Minibinder variants against a Brevibacteriaceae phosphoesterase

The starting design was a 70-residue helical minibinder that sat with its first helix across strands and loops of the target, a phosphoesterase from Brevibacteriaceae (possibly a single domain of the protein). All structures and binding outcomes described here were computed, and none was measured.

Target sequence: MLPSDSSDELLSVGVTIDIPEPYGSELRGRRLQFGDARAETIPAHITIIPPCTIPAGSWPGVREHIVEVADQTSPFTIELRGTGTFRPVSPVVFVAVANGIAHCQSLSAQLRQGVLDQDLAFPYHPHVTIAQELDDERLDIAYDALADFELSFMVHGFGVYLHGPDGEWRLQDRVHFGP

Starting binder sequence: MEKLSPVEKALFYLMVMKYDGIYTDEEVLEKLKEELGNPEFTEEDKEFLIREMRKLFKNNQELFDKVLKS

The two are predicted to dock like this:
């Protein structure tokens, strides 16, 4: 869905780093296997900007800002290793970012300016969710099943997603980093 | 999740410190000790923080007990 020029309309924006294939599909499949139906439509990813609602008229300026930040960012390595959980604070189990946390934090902070600078419910912490809002038994299964997971990859950019009228997030743009 | 209590927010920050990997276990535990000194926390709040953080340090219980004891 393309953004509207109407100043009364709202648009939801998210920014993520995709997990490279075939590992992204592996993690997504495991998330479905644990019983987390969100993976039917949501690929494995690291959130950089969680869902952020803005006036639709702001989108052209926001897009320009996102591209400018990406142009000033150099590729960096992310290492994923093992699992963690935010319980009892949040019913989430995730694959941990073992290296690249500071790069993700810096990228998130640079992107969150102007209308994107909104209060977060939680402090920003990069991770790959693999089970969410399941009972403790299923969350424990997820935690143990991927405890030995490891992946290292170079990040060359991120995806920008917009929330469509059908209630689904759709990739709007893949934005590449600078040299 | 948007309505975390103060003690739940404190727990989340401490968990993030532990998961970030740029802090030593001692540094995380010293921050926990500082949070346990918050006058707004009830005894139940403090017990909650200690119990949940101890789970994250199951492989280093001696350091946990040492730092909190002092």
């Amino acid at each position: 869905m393309l953004p509207s020029d109407s100043s009364d309309e709202l648009l939801s924006v998210g920014v993520t780093i995709d997990i490279p294939e075939p590992y992204g599909s592996e993690l997504r499949g495991r998330r479905l296997q644990f019983g987390d139906a969100r993976a039917e439509t949501i690929p494995a990813h690291i959130t950089i900007i969680p869902p952020c609602t803005i006036p639709a008229g702001s989108w052209p300026g926001v897009r320009e800002h996102i591209v400018e930040v990406a142009d000033q960012t150099s590729p960096f390595t992310i290492e994923l290793r093992g699992t963690g959980t935010f319980r009892p604070v949040s019913p989430v189990v995730f694959v941990a970012v073992a290296n690249g946390i500071a790069h993700c934090q810096s990228l998130s902070a640079q992107l969150r300016q102007g209308v994107l600078d909104q209060d977060l419910a939680f402090p920003y912490h990069p991770h790959v969710t693999i089970a969410q809002e399941l009972d403790d038994e299923r969350l424990d299964i997820a935690y143990d099943a991927l405890a030995d997971f490891e992946l290292s990859f170079m990040v060359h950019g991120f995806g920008v997603y917009l929330h469509g009228p059908d209630g689904e997030w759709r990739l709007q743009d893949r934005v590449h980093f600078g040299p | 999740m948007e309505k975390l209590s103060p003690v739940e927010k404190a727990l989340f920050y401490l968990m993030v410190m532990k998961y970030d990997g740029i802090y030593t276990d001692e540094e995380v535990l010293e921050k926990l000790k500082e949070e346990l000194g918050n006058p707004e926390f009830t005894e139940e709040d403090k017990e909650f923080l200690i119990r949940e953080m101890r789970k994250l340090f199951k492989n280093n219980q001696e350091l946990f007990d040492k730092v909190l004891k002092s």

At one end of the interface, binder Leu4, Leu11, Phe12 and Met15 covered a nonpolar patch formed by target Phe86, Pro88, Val89, Phe122 and Pro123. Further along helix 1, Val16, Tyr19 and Asp20 met the target around Gly84, Phe94, Ile101 and His125. From helix 3, Phe48 and Glu52 reached target Pro88. Each variant was compared with the parent, meaning the best design up to that point.

Variant 1. L4Y changed a leucine in the binder's N-terminal loop that rested against target Val89 and Phe122. Predicted affinity was about the same, and the parent was kept. Tyrosine preserved both contacts and also reached target Ala121. This edge of the site apparently had room for a ring but offered little reward for it.

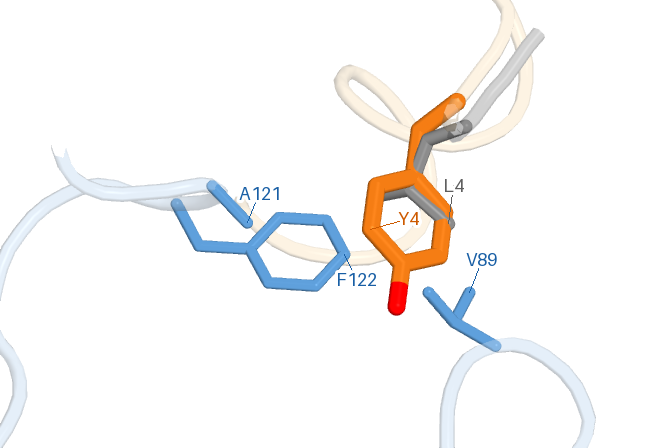
L4Y beside target Val89, Ala121 and Phe122, with the old side chain in gray, the new one in orange and target residues in blue. Each close-up shows one of several predicted models, with close polar atoms joined by dashes; a bond that most other predictions lack is treated as absent in the text.

Variant 2. F12V and E52V were made together. Binder Phe12 had lain among target Phe86, Val89, Phe122 and Pro123, while Glu52 touched target Pro88. The pair was predicted to destabilize the complex severely and was dropped. No reliable binding position emerged. Valine is probably too short to span the patch that the phenyl ring covered, although E52V may also have contributed.

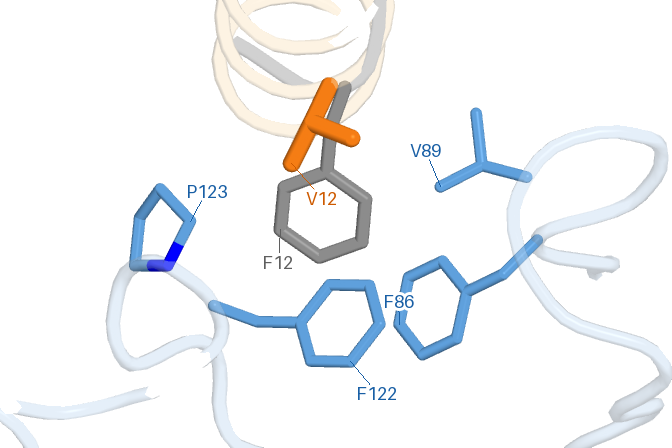
F12V superimposed on the parent's pose, with target Phe86, Val89, Phe122 and Pro123.

Variant 3. L11S and F48M altered two binder residues that met target Pro88 from different helices, with Leu11 also touching Val89. This combination was computed to be highly unfavorable, so the parent stayed. The variant could not be placed on the target with confidence. Serine gives up most of leucine's nonpolar surface, and methionine replaces a flat ring with a flexible chain, so either could have loosened the hold on the proline.

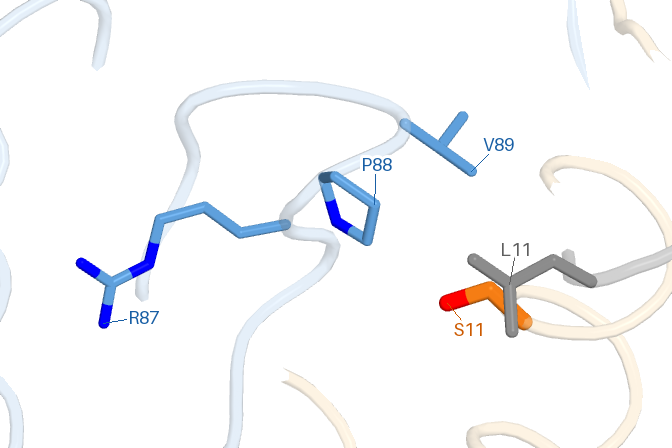
L11S near target Arg87, Pro88 and Val89.

Variant 4. M15H, Y19E and D20Q all fell in helix 1. Binder Met15 had contacted target Phe86, and Tyr19 lay against Gly84 and Phe94 while hydrogen-bonding to the Thr85 backbone. Asp20 touched target Ile101 and hydrogen-bonded to His125. Predicted affinity was far lower, and none of the changes was retained. The binding geometry became uncertain. Polar or charged groups at 15 and 19 would be costly to bury against phenylalanines, and glutamine might not reproduce the aspartate's hydrogen bond, but these effects could not be separated.

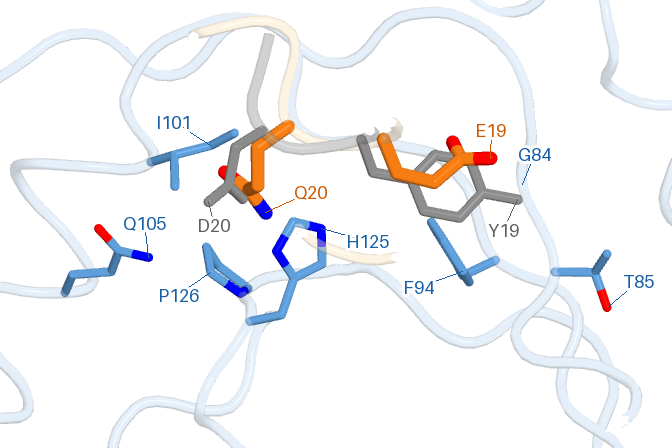
D20Q and Y19E superimposed on the parent's pose, with target residues including Gly84, Thr85, Phe94, Ile101 and His125.

Variant 5. F12N, on its own, replaced the binder ring that contacted target Phe86, Val89, Phe122 and Pro123. It was predicted to diminish binding sharply and was set aside. Again there was no dependable pose. A small polar amide is a poor partner for those four nonpolar residues, and together with the valine result this suggested that position 12 needed a large hydrophobic side chain.

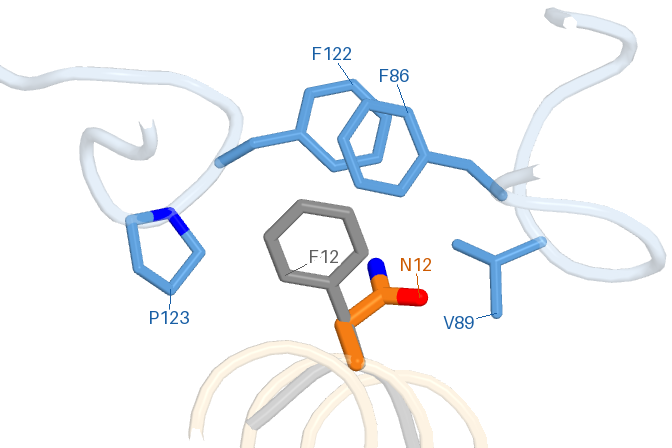
F12N superimposed on the parent's pose, among target Phe86, Val89, Phe122 and Pro123.

Variant 6. E43D shortened an acidic side chain in binder helix 3 that had no consistent contact with the target. The change was computed to be favorable, and this variant became the parent. Asp43 made no lasting target contact either, so the contacts do not explain the gain.

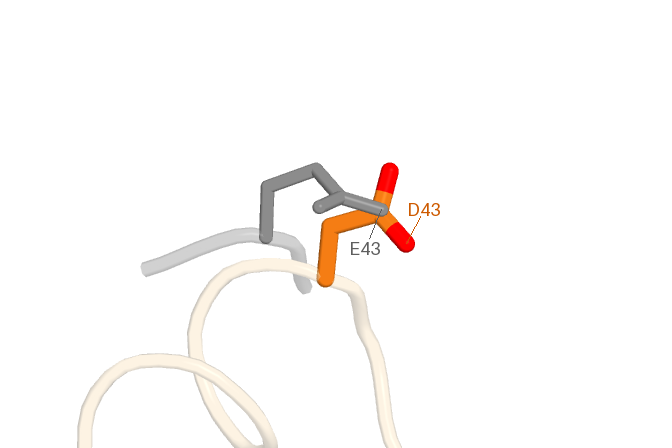
E43D, with no target residue close enough to be drawn.

Variant 7. F12W enlarged the ring at binder position 12, which in the new parent touched target Phe86, Phe122, Pro123 and His125. Predicted affinity was lower, and phenylalanine stayed for the time being. Tryptophan exchanged the His125 contact for one with Val89 and added a hydrogen bond to the Pro123 backbone. Despite that bond, the bulkier indole may have fitted awkwardly among the existing binder side chains.

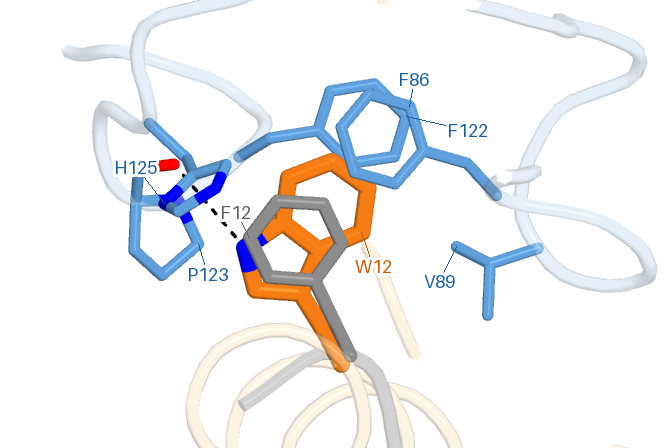
F12W with target Phe86, Val89, Phe122, Pro123 and His125.

Variant 8. E8D, M15F and E52M changed three binder residues: Glu8 grazed target Val89, Met15 lay against Phe86, and Glu52 met Pro88. Together they were predicted to destabilize the complex greatly, leaving the parent in place. No trustworthy arrangement of the two proteins was found. A rigid ring at 15 might have crowded target Phe86, and aspartate suits a helix less well than glutamate, but no single cause was isolated.

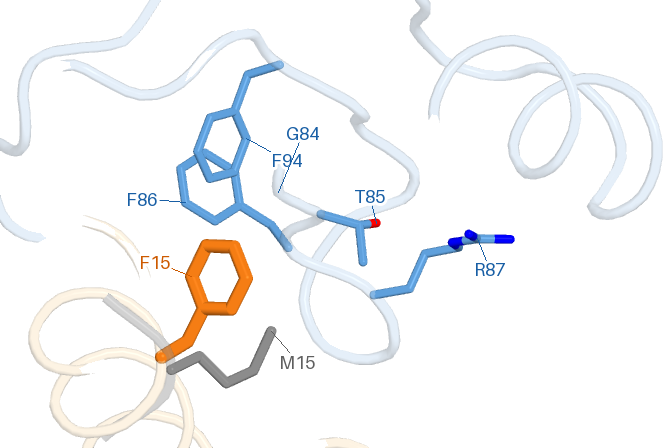
M15F superimposed on the parent's pose, near target Gly84, Thr85, Phe86, Arg87 and Phe94.

Variant 9. F12W, M15L and V16I changed a cluster on one face of helix 1. Binder Phe12 had touched target Phe86, Phe122, Pro123 and His125, with Met15 on Phe86 and Val16 on His125. The trio was predicted to boost binding, and all three changes were carried forward. Trp12 made the same contacts as in variant 7, including the hydrogen bond to the Pro123 backbone, while Leu15 and Ile16 kept their predecessors' partners. Since F12W alone had been computed to be unfavorable, one or both neighboring changes evidently made the difference. They may have accommodated the indole better, or improved the packing enough to outweigh its cost.

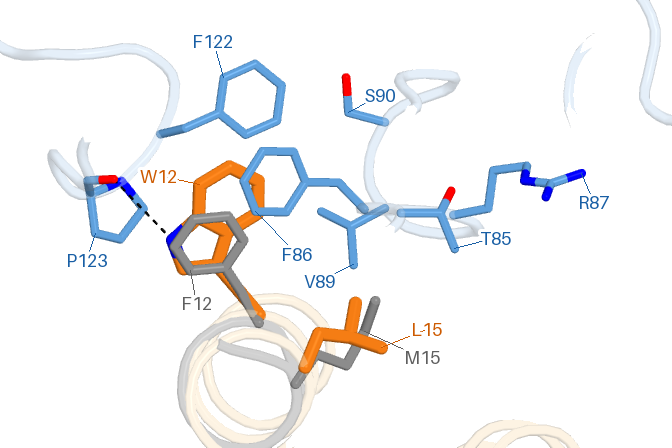
F12W and M15L with target residues including Phe86, Val89, Phe122 and Pro123.

Variant 10. E2K reversed the charge of a binder loop residue that only brushed target Ala121. The result was a much lower predicted affinity, and the change was rejected. Lys2 still brushed Ala121, but the binder shifted, and its Tyr19 lost a contact that the parent made with target Tyr143. Altered electrostatics may have moved the binder, though the local contacts do not account for so large an effect.

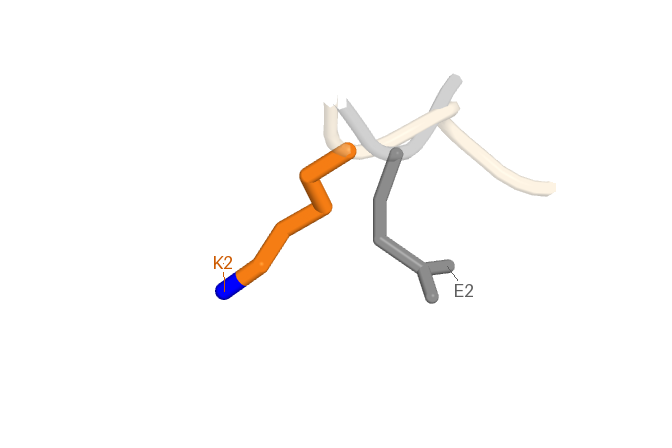
E2K, which has no target residue near enough to be shown.

Variant 11. Y13K replaced a helix 1 tyrosine that, in this parent, leaned on target Pro123. It was computed to be strongly unfavorable, and tyrosine was retained. Lysine made no persistent target contact, and the binder's position changed. Aromatic faces pack well against proline rings, so Tyr13 was probably helping Trp12 to hold this target loop.

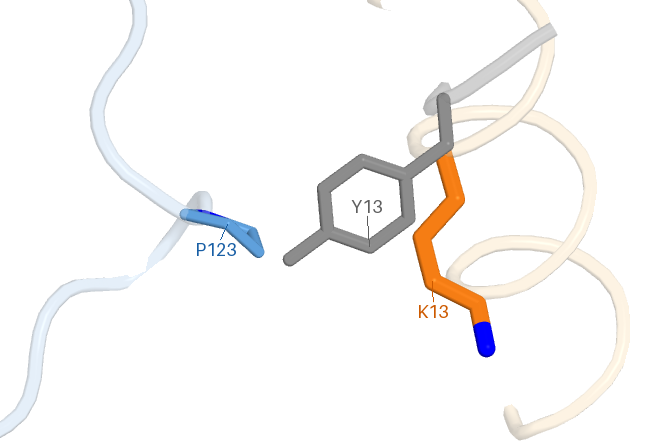
Y13K beside target Pro123.

Variant 12. M1L and Y19F were introduced together. Binder Met1 had no regular target contact, while Tyr19 now lay against target Gly84, Thr85 and Tyr143, without its original hydrogen bond. The pair was predicted to stabilize the complex and gave the next parent. Leu1 likewise formed no lasting contact, whereas Phe19 kept all three partners and added target Phe94. Removing an apparently unneeded hydroxyl may have let the ring settle closer to the target's aromatic residues, although a contribution from M1L could not be excluded.

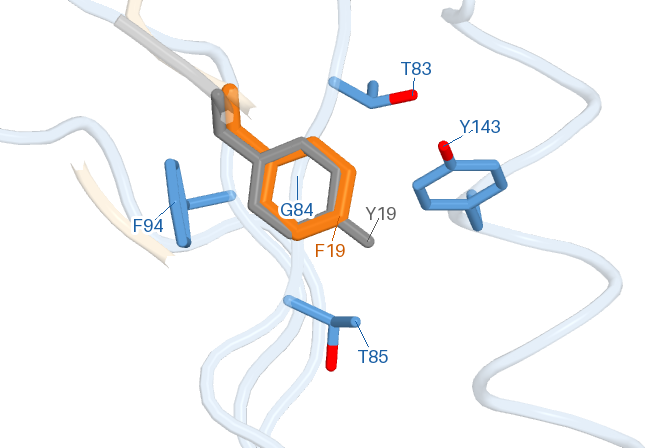
Y19F with target Thr83, Gly84, Thr85, Phe94 and Tyr143.

Variant 13. K3Y, L11I and I16V changed binder Lys3, which skimmed target Ala121, Leu11, which contacted Pro88 and Val89, and Ile16, which contacted His125. The set was predicted to diminish binding greatly and was not kept. Tyr3 had no stable contact. Ile11 and Val16 retained their partners, but the binder moved and Trp12 lost its hydrogen bond to the target Pro123 backbone. This fitted the idea that the indole depended on the exact shapes of its neighbors, without showing which change was responsible.

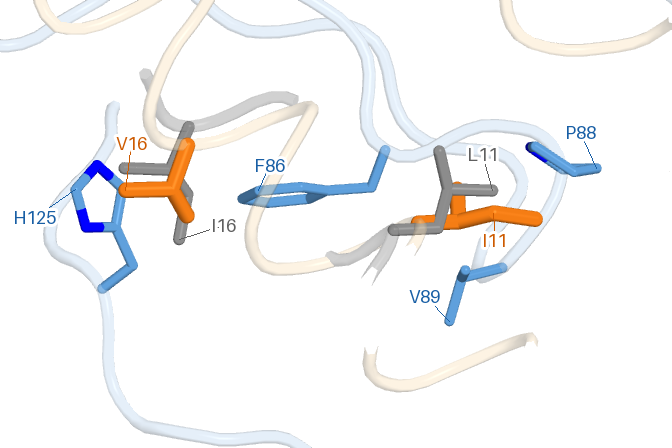
L11I and I16V with target Phe86, Pro88, Val89 and His125.

Variant 14. F48K put lysine in place of the binder's helix 3 ring that rested on target Pro88. Predicted affinity fell steeply, so Phe48 stayed. Lys48 failed to maintain contact with the target. As at position 13, a flexible, charged chain seemed unable to stand in for an aromatic face against proline.

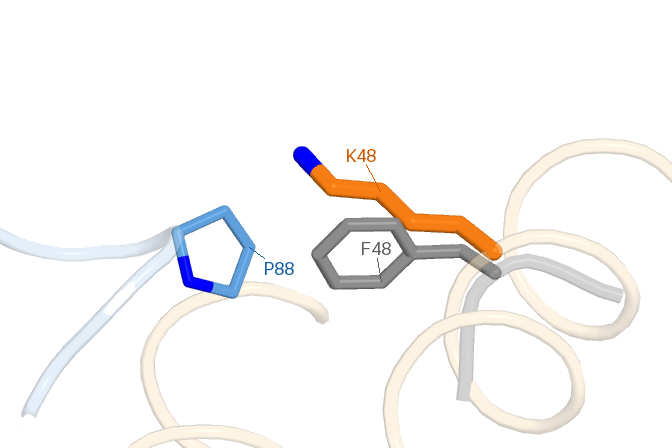
F48K beside target Pro88.

Variant 15. E8N and K31A each removed a charge from the binder. Glu8 had made only glancing contact with target Val89, and Lys31, in helix 2, had no steady partner on the target. The combination was computed to be very unfavorable and was discarded. It yielded no convincing pose, a result that the parent's sparse contacts at these positions do not explain.

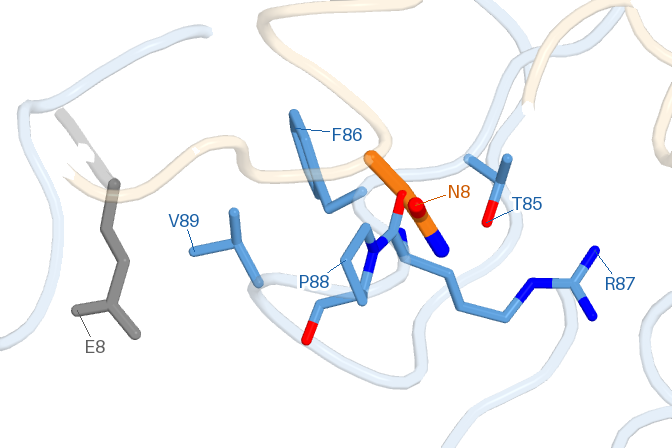
E8N superimposed on the parent's pose, near target Thr85, Phe86, Arg87, Pro88 and Val89.

Variant 16. E8N was made alone, replacing the binder glutamate at the fringe of target Val89. Predicted affinity was essentially unchanged, and the parent was kept. Asn8 grazed Val89 much as before, and binder Lys9 gained a contact with target Pro123. The previous variant's predicted loss therefore pointed to K31A, alone or in combination with E8N, perhaps through an effect on the binder's own fold.

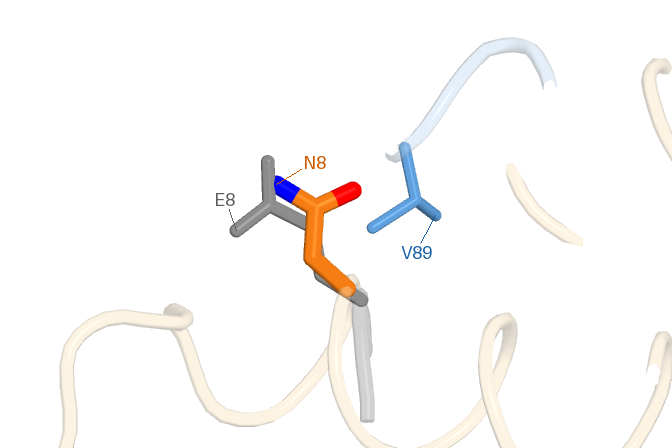
E8N beside target Val89.

The best design overall was variant 12, carrying M1L, F12W, M15L, V16I, Y19F and E43D. Its predicted affinity was far higher than that of the starting design, and its interface was modelled with confidence.

Final binder sequence: LEKLSPVEKALWYLLIMKFDGIYTDEEVLEKLKEELGNPEFTDEDKEFLIREMRKLFKNNQELFDKVLKS

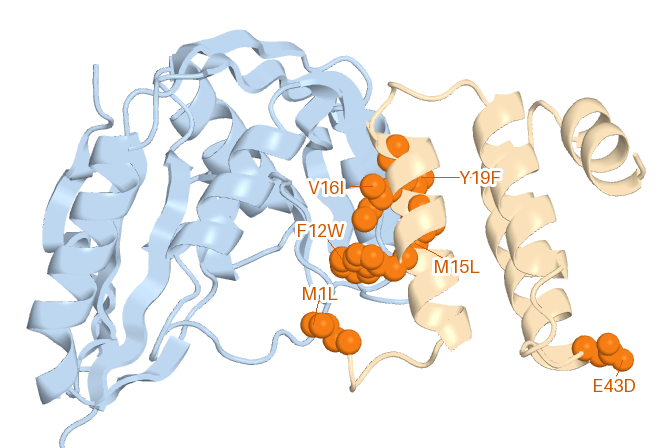
The whole final complex, with the target in pale blue, the binder in pale orange and the side chains that differ from the start as orange spheres.

For this target, the predictions favor a largely nonpolar helix face built around a big aromatic residue at binder position 12, covering target Phe86, Val89, Phe122 and Pro123. Tryptophan there can also hydrogen-bond to the Pro123 backbone, but it was favored only alongside Leu15, against target Phe86, and Ile16, against target His125. The predictions also favor aromatic rings at binder positions 13 and 48, facing target Pro123 and Pro88 respectively, and a phenyl ring at 19 against target Gly84, Thr85, Phe94 and Tyr143. Binder Leu11 on target Pro88 and Val89, Asp20 with its hydrogen bond to target His125, and Glu52 beside target Pro88 are reasonable to keep, though each was changed only in combinations.

The peripheral binder positions 4 and 8 tolerated tyrosine and asparagine, respectively. The predictions argue against small or polar residues at 12 and against lysine at 2, 13 or 48. They also call for care at positions such as 31 and 43, where changes appeared to affect predicted binding without any steady contact with the target.